The target is archease from Thermoprotei, possibly a single domain of it: MSDIEDSLNKIKELEHTADVLYEITADDLLELFELAAISMFNTMTDIKKVVPRDCKEISAEGFDLENLLYRWLENLLIDHDLTGYVYSKIMQLNMTIFREDRSEKMILRGVVCGEKFDRERHEARLVVKAVTYSQMFIHRTSDGRWRTYIVYDI

The starting nanobody, numbered sequentially like the target: DVQLVESGGGSVQAGGSLRLSCAASGRTSDIYALAWFRQAPGKEREFVVAILWDTGATSYADSVKGRFTISVDNAKDTVYLQMNSLKPEDTAVYYCAAKTFPGFSGSEYQYWGLGTQVTVSS

Folding the sequences together gives this model.
């Protein structure tokens, strides 16, 4: 009894979140997807120091806007984990919506440009472990812009 | 430690196919991702394709999308690279590589095979 109590008195649970939360507001829907990608890579490093020297096409498929955004970010994170690249420029975004019977299929294509992470030139900030659906809610603001919240597990 | 042994390289005419294998041994439960890299003479080593060990998610270099397919047989701890519609510019030594953790420290693969030669003639 006293041994367990003495041990527990030396253990303090602290409030901690193992994630980061962003609010993103964009002038149009494709810009929202662009800014979301920027938020993820800027979590990892200072993207102002990432030279957009090498480019790659990335695509995602989803059944609604939140699923498409999730898949877009997940595909970028997977590419980063597999290649070691960080991206500072997103361009040529195109979204195509296919409607067939009672279902929708959305495809996003874009070109991302960056370089391989280099510890001598780039700041190592945080490891993004996963993209989450937590608080993701793509909506129009009262002034006609697009907004969502994004939570990354770190 | 993880050890990687490539096989399946050889010579083929343009338009042909080859299948490479990478057998992993040792602490294979520690593997996070496996990748194929290639190096042509006088050029830097370049990324070809990688796969996440647990989920099977992949990332391909644009130059090989639609022609190459990576797969894993977890029961045999073996990764395969099916190479179709081969071109002379695919001629290189192909290396299998593995990494055990994600993120910034995972920008470099830690374990490497000795490579297997692929030659594609016109």
């Amino acid at each position: 009894m006293s041994d367990i109590e003495d041990s527990l008195n030396k253990i303090k649970e602290l409030e901690h979140t193992a994630d980061v939360l962003y609010e993103i507001t964009a002038d149009d829907l494709l810009e929202l997807f662009e800014l979301a990608a920027i938020s993820m890579f800027n979590t990892m490093t200072d993207i102002k120091k990432v030279v957009p020297r090498d480019c790659k096409e990335i695509s995602a498929e989803g059944f609604d806007l939140e699923n498409l955004l999730y898949r877009w970010l997940e595909n970028l994170l997977i590419d980063h984990d597999l290649t070691g690249y960080v991206y500072s420029k997103i361009m040529q975004l195109n979204m195509t919506i296919f409607r067939e019977d009672r279902s929708e299929k959305m495809i996003l294509r874009g070109v991302v440009c960056g370089e391989k992470f280099d510890r001598e030139r780039h700041e190592a900030r945080l490891v993004v472990k996963a993209v989450t659906y937590s608080q993701m809610f793509i909506h129009r603001t009262s002034d006609g812009r697009w907004r969502t919240y994004i939570v990354y597990d770190i | 430690d993880v050890q990687l042994v490539e096989s399946g390289g050889g010579s083929v005419q343009a338009g042909g196919s080859l299948r490479l294998s990478c057998a992993a041994s040792g602490r294979t439960s520690d593997i996070y991702a496996l990748a194929w890299f290639r190096q042509a003479p006088g050029k830097e080593r370049e990324f070809v394709v990688a796969i996440l060990w647990d989920t099977g998610a992949t990332s391909y270099a644009d130059s090989v999308k639609g022609r190459f397919t990576i797969s894993v047989d977890n029961a045999k701890d073996t990764v395969y690279l099916q190479m179709n519609s081969l071109k002379p510019e695919d001629t290189a030594v192909y290396y299998c590589a593995a990494k055990t953790f994600p993120g910034f420290s995972g920008s470099e693969y830690q374990y490497w095979g000795l490579g297997t030669q692929v030659t594609v003639s016109s």

All structures and changes in binding described here are predictions, not measurements.

## Mutant 1

Leu52 to Ile, in the binder's CDR2, is predicted to be very helpful. The starting design cannot be placed reliably on the target, whereas the mutant docks with Ile52 against the target's helical Leu82. Both side chains are equally large and hydrophobic, so isoleucine's branching near the backbone probably makes the difference. This becomes the parent.

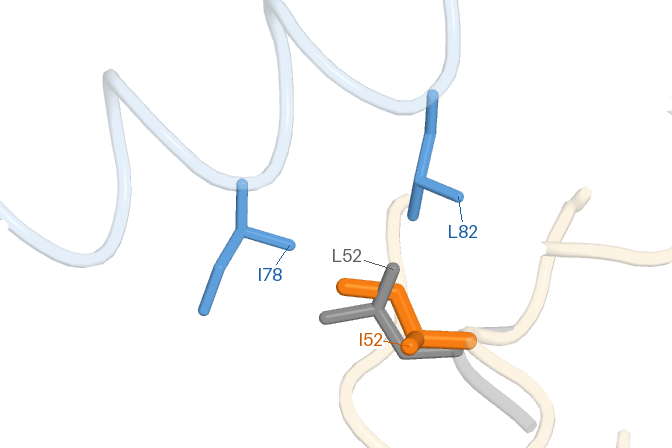
Leu52 to Ile beside target Ile78 and Leu82, with the old side chain gray, the new one orange and target residues blue. These views use one predicted model apiece and draw its polar contacts as dashes; the discussion ignores those that don't recur across predictions.

## Mutant 2

With Ser105 to Leu in CDR3, the nanobody is predicted to bind better. Neither residue holds a steady contact with the target, so the contacts leave the gain unexplained. Leu105 is carried forward.

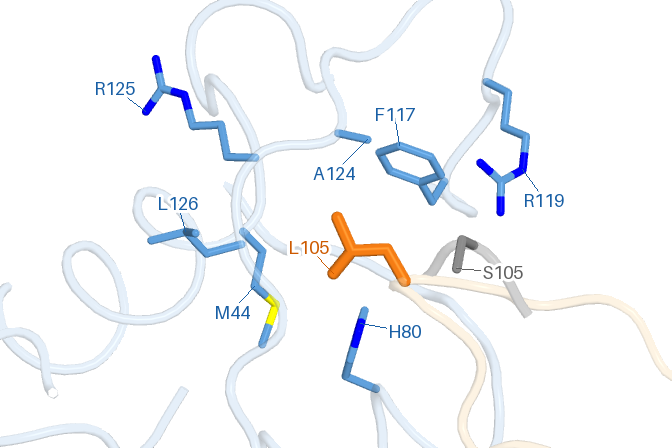
Ser105 to Leu, with target residues including Met44, Phe117 and Ala124.

## Mutant 3

Four CDR3 mutations, Pro102 to Gly, Phe104 to Gly, Ser107 to Ala and Gln110 to Asp, are together predicted to be helpful. Position 102 stops packing on the target's Asp81, and position 104 gives up target Ala124 and only grazes Val127. Position 107 loses faint contacts, and 110 has no steady partner either way.

Meanwhile, binder Tyr32 gains a hydrogen bond to Asp81 and Leu105 packs on Ala124. Removing bulk may let these neighbors settle in, though no single mutation can be credited. All four are kept.

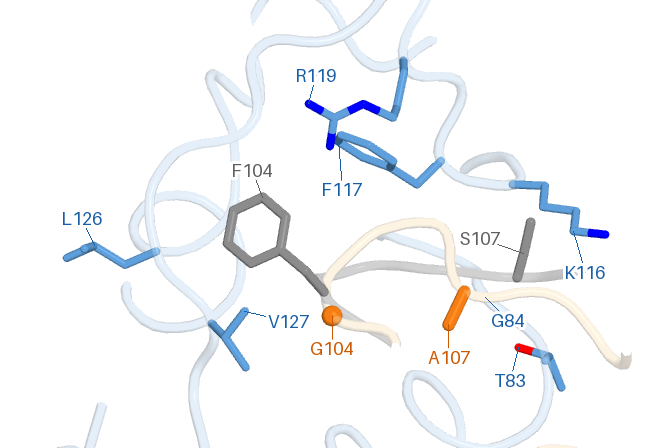
Phe104 to Gly and Ser107 to Ala near target Thr83, Gly84, Lys116 and Val127.

## Mutant 4

Gly106 to Ser, in CDR3, is predicted to be harmful. Glycine brushes the target's loop residue Phe117, and serine brushes Arg119 as well. Such faint contacts do not explain the loss. The parent is unchanged.

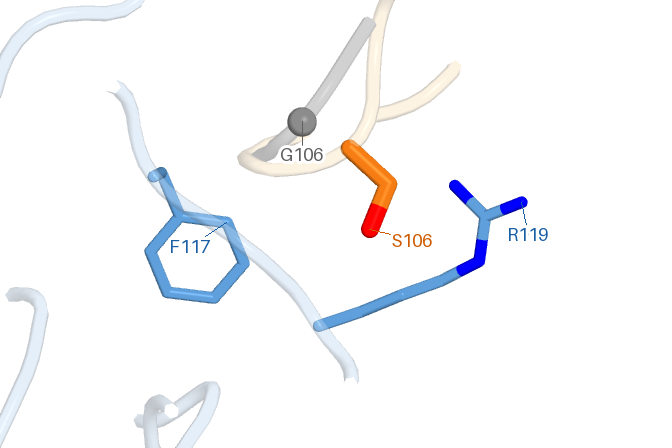
Gly106 to Ser near target Phe117 and Arg119.

## Mutant 5

Ile52 to Leu and Ser59 to Tyr in CDR2, with Gly104 to Gln and Leu105 to Ile in CDR3, give a mutant predicted to bind much worse. It has no reliable pose. In the parent, Ser59 hydrogen-bonds to target Lys56 and Asp79, while Leu105 sits against the nonpolar Met44, Phe117 and Ala124. Either arrangement could be disturbed, and undoing the first mutation is also suspect. None is kept.

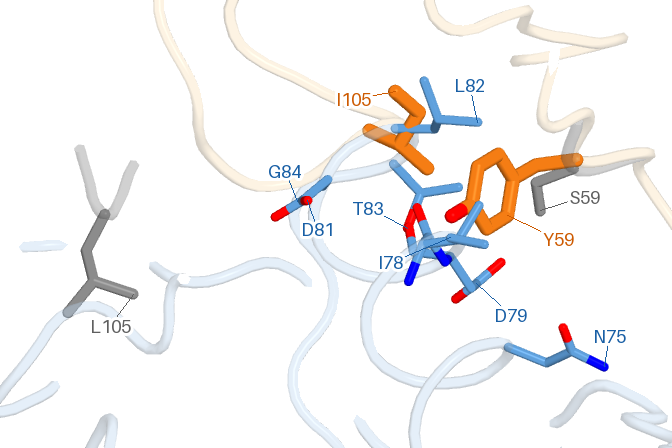
Leu105 to Ile and Ser59 to Tyr, overlaid on the parent's pose, with target residues including Asp79, Leu82 and Thr83.

## Mutant 6

Trp53 to Arg in CDR2, plus Gly103 to Pro and Gly106 to Ser in CDR3, is predicted to improve binding. Position 53 has no steady contact before or after. Pro103 newly grazes target Asp81, Val127 and Val128, and Ser106 brushes Gly84 and Phe117.

More happens around them. Binder Lys99 trades a hydrogen bond to Asp81's backbone for a salt bridge with its side chain, Gly104's backbone bonds to target His80, and Leu105 reaches Val127. Binder Glu108 loses its salt bridge to target Lys116. Proline may stiffen the loop in a useful shape. Ser106, unfavorable alone, is carried forward with the other two in the new parent.

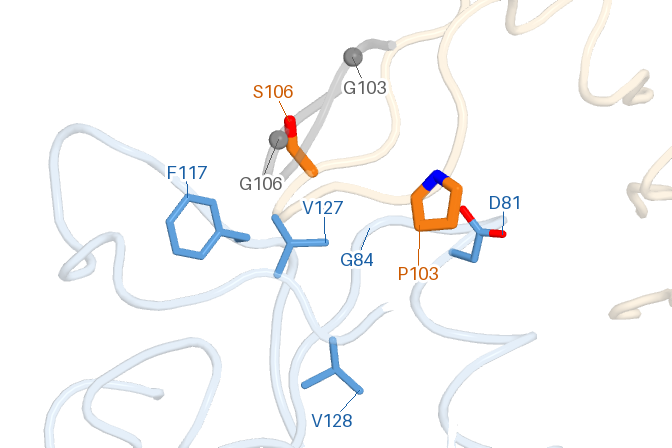
Gly103 to Pro and Gly106 to Ser near target Asp81, Phe117 and Val127, with the old binder overlaid on the new pose.

## Mutant 7

Ser59 to Arg, in CDR2, is predicted to be very harmful. Serine hydrogen-bonds to both Lys56 on a target strand and Asp79 on a helix. Arginine forms a salt bridge with Asp79 but brings positive charge close to Lys56. Binder Tyr60 and Asp62 also lose their hold on target Lys56 and Glu57. A small neutral hydroxyl apparently suits a spot between opposite charges, and Ser59 stays.

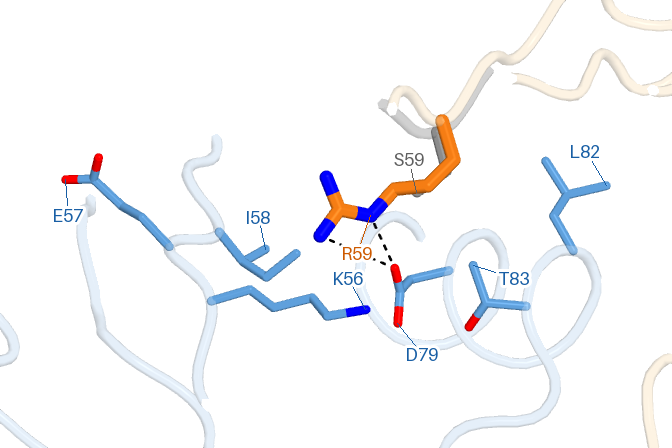
Ser59 to Arg among target Lys56, Glu57, Asp79 and Leu82.

## Mutant 8

This mutant combines Tyr32 to Ile (CDR1), Ile51 to Met (CDR2), and Leu105 to His and Ala107 to Tyr (CDR3). It is predicted to bind far worse, and no dependable pose emerges. Isoleucine cannot supply Tyr32's hydrogen bond to target Asp81, histidine is more polar than Leu105's surroundings, and tyrosine may crowd target Thr83, where Ala107 rests. Ile51 only skims target Leu82. The causes cannot be separated, and the parent stands.

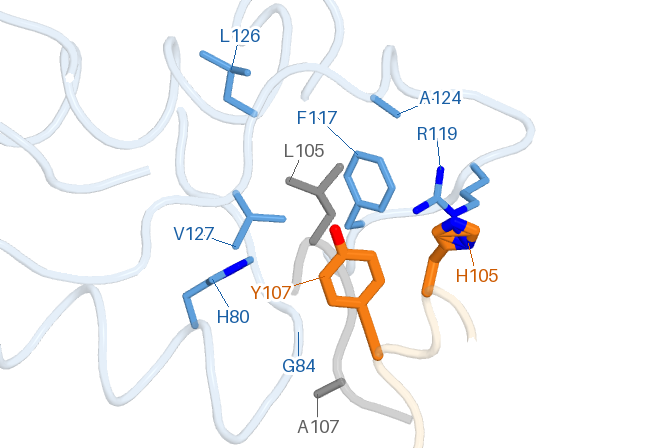
Leu105 to His and Ala107 to Tyr, overlaid on the parent's pose, near target His80, Gly84, Phe117 and Val127.

## Mutant 9

Tyr32 to Thr, Ala57 to Leu (CDR2), Gly104 to Phe and Leu105 to Tyr are jointly predicted to be very harmful. The mutant cannot be docked with confidence. Threonine is probably too short to reach target Asp81. The other mutations add bulk where the parent already meets the target: at Ile78, His80 and the patch around Phe117. All are dropped.

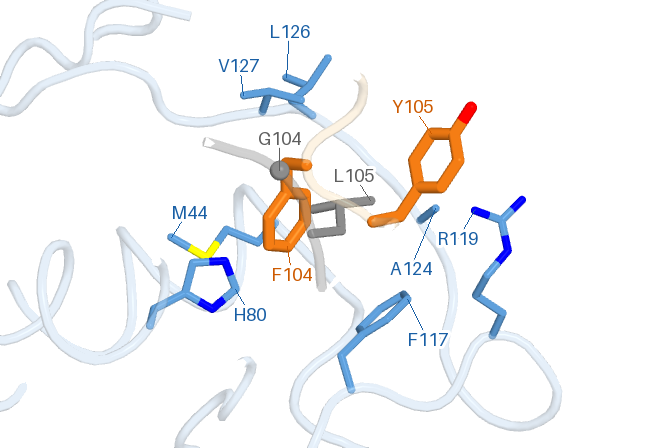
Leu105 to Tyr and Gly104 to Phe, with target Met44, His80, Phe117 and Val127.

## Mutant 10

Much worse binding is predicted for Ala57 to Gly and Thr58 to Leu in CDR2, with Ser106 to Phe and Tyr109 to Thr in CDR3. Positions 57 and 58 lose touch with target Ile78, and Tyr109's hydrogen bond to the backbone of target Leu82 disappears. The binder adopts a different pose, with Phe106 on target Leu65, Ile97 and Met106. That hydrophobic contact seems a poor substitute for the original site, and the parent remains.

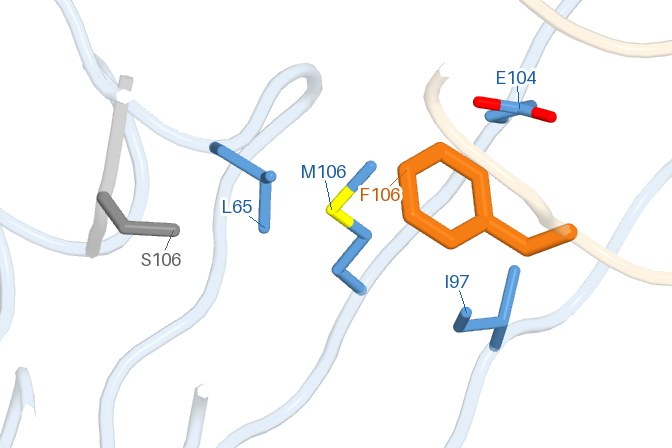
Ser106 to Phe near target Leu65, Ile97 and Met106, with the old binder overlaid on the new pose.

## Mutant 11

Tyr32 to Ser, Ala57 to Ile, Ser59 to Thr and Ala107 to Phe together are predicted to bind far worse. No trustworthy pose remains. The aromatic ring against target Asp81 is gone, and small residues facing target Ile78, Asp79 and Thr83 all grow. Crowding along this helix is plausible but not isolated. Nothing is carried forward.

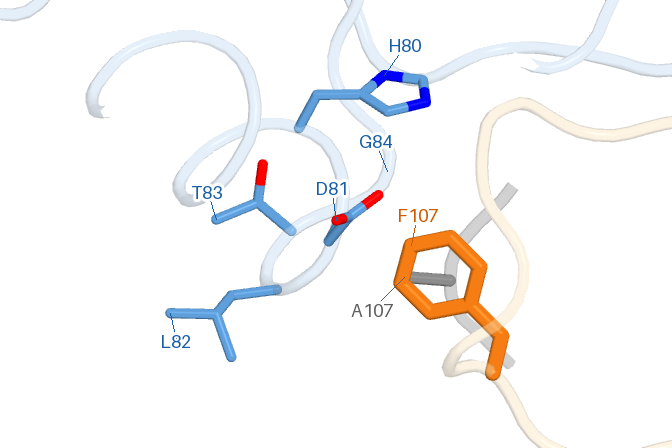
Ala107 to Phe beside target His80 through Gly84.

## Mutant 12

Gly104 to Ile alone is predicted to be very harmful. The binder can no longer be placed reliably. Glycine's backbone bonds to target His80, and a branched side chain may block that approach or disfavor the required backbone angles. Earlier designs docked with Phe104, so this constraint may belong to the present CDR3 shape. Gly104 is retained.

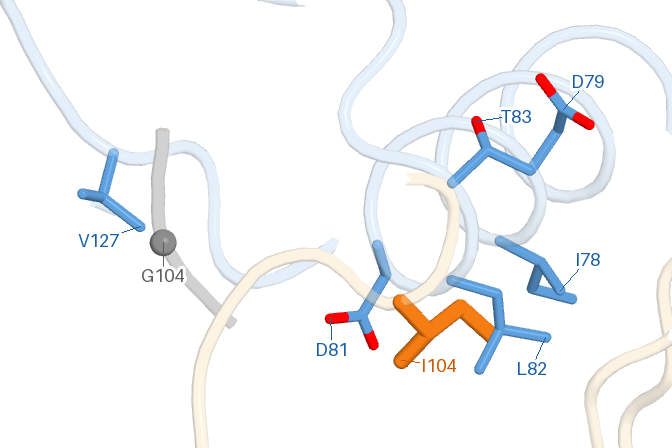
Gly104 to Ile, overlaid on the parent's pose, with target residues including Asp81, Leu82 and Val127.

## Mutant 13

The combination of Ile52 to Leu, Gly104 to Ser, Leu105 to Tyr and Tyr109 to Ser is predicted to bind much worse. Its position on the target is uncertain. The parent's Ile52 and Tyr109 both engage target Leu82, while Gly104 and Leu105 hold His80 and the nonpolar patch. With all altered at once, blame cannot be assigned. The parent is kept.

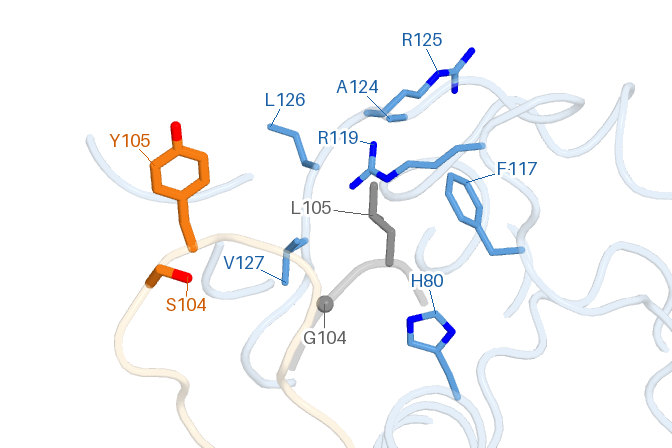
Leu105 to Tyr and Gly104 to Ser, overlaid on the parent's pose, near target His80, Phe117 and Ala124.

## Mutant 14

For Ser106 to Tyr, the predicted effect is very harmful. Where serine made only glancing contact, tyrosine packs on target Arg119 and Ala124 and forms a backbone hydrogen bond with Arg119. However, target Asp81 loses its contacts with Tyr32 and its salt bridge with Lys99, which bonds to the backbone instead. The ring probably shifts the binder away from more valuable interactions. Ser106 stays.

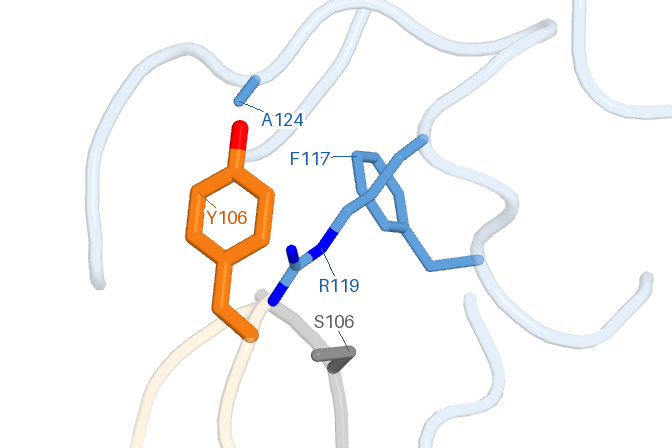
Ser106 to Tyr near target Phe117, Arg119 and Ala124, with the old binder overlaid on the new pose.

## Mutant 15

Pro103 to Ser, in CDR3, is predicted to bind far worse. Proline's own contacts are faint, yet without it Lys99 loses its salt bridge to target Asp81, Tyr32 stops packing there, and Ala107 leaves target Thr83. New packing of Ile52 on target Ile78 does not compensate. This suggests that proline works by shaping the loop, and it is retained.

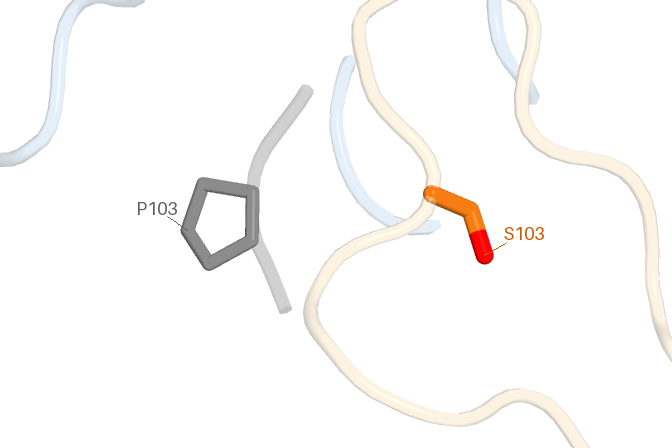
Pro103 to Ser, with the old binder overlaid on the new pose and no target residue close enough to draw.

## Mutant 16

Thr58 to Ala, in CDR2, is predicted to be harmless, with binding about unchanged. Both residues just skim target Ile78 and Leu82, although binder Ser59 stops packing on Leu82. The threonine side chain seems to contribute little. The parent stays.

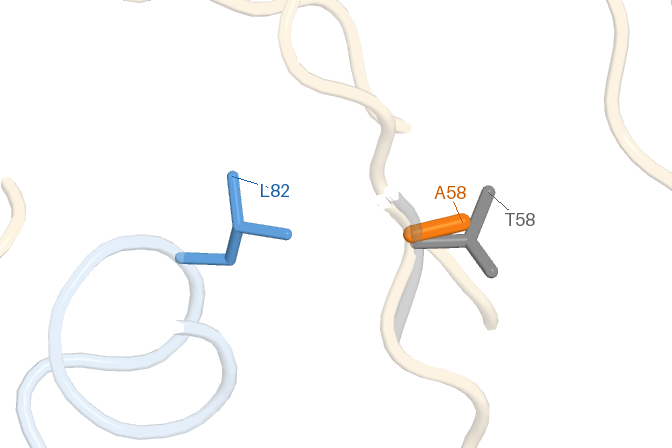
Thr58 to Ala near target Leu82.

## What the predictions favor

Mutant 6 is the best design, predicted to bind far better than the start: DVQLVESGGGSVQAGGSLRLSCAASGRTSDIYALAWFRQAPGKEREFVVAIIRDTGATSYADSVKGRFTISVDNAKDTVYLQMNSLKPEDTAVYYCAAKTFGPGLSAEYDYWGLGTQVTVSS

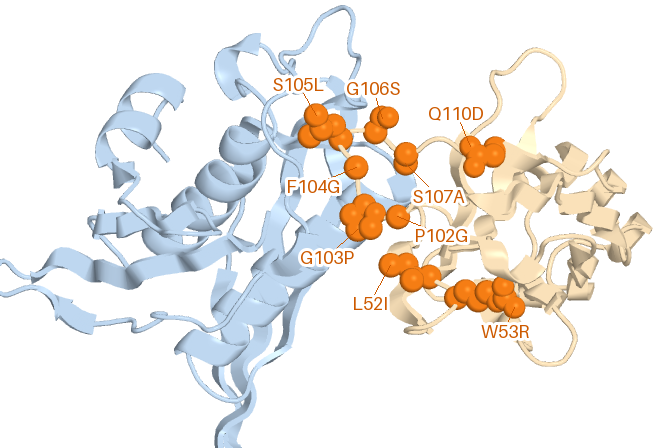
The final complex, with the target pale blue, the binder pale orange and side chains that differ from the start as orange spheres.

The predictions favor a binder centered on the target's helical stretch from Ile78 to Thr83. Binder Ala50, Ile52 and Ala57 provide compact hydrophobic packing on Leu82 and Ile78, while framework Phe47 and Ala107 meet Thr83. The acidic Asp81 is served by Tyr32's hydroxyl and ring and Lys99's positive charge, and Tyr109 bonds to Leu82's backbone. Small, neutral Ser59 bridges target Lys56 and Asp79, with framework Tyr60, Asp62 and Lys65 holding the strand at Lys56 and Glu57.

In CDR3, the predictions favor rigid Pro103, Gly104 for a backbone bond to target His80, and aliphatic Leu105 against target Met44, Phe117, Ala124 and Val127. They disfavor leucine at binder position 52, arginine at 59, isoleucine at 104 and aromatic bulk at 106. Larger residues at 57 and 107 appear unfavorable too, though only tested in combinations. New contacts are not expected to pay if they cost the hold on the target's Asp81 or Lys56.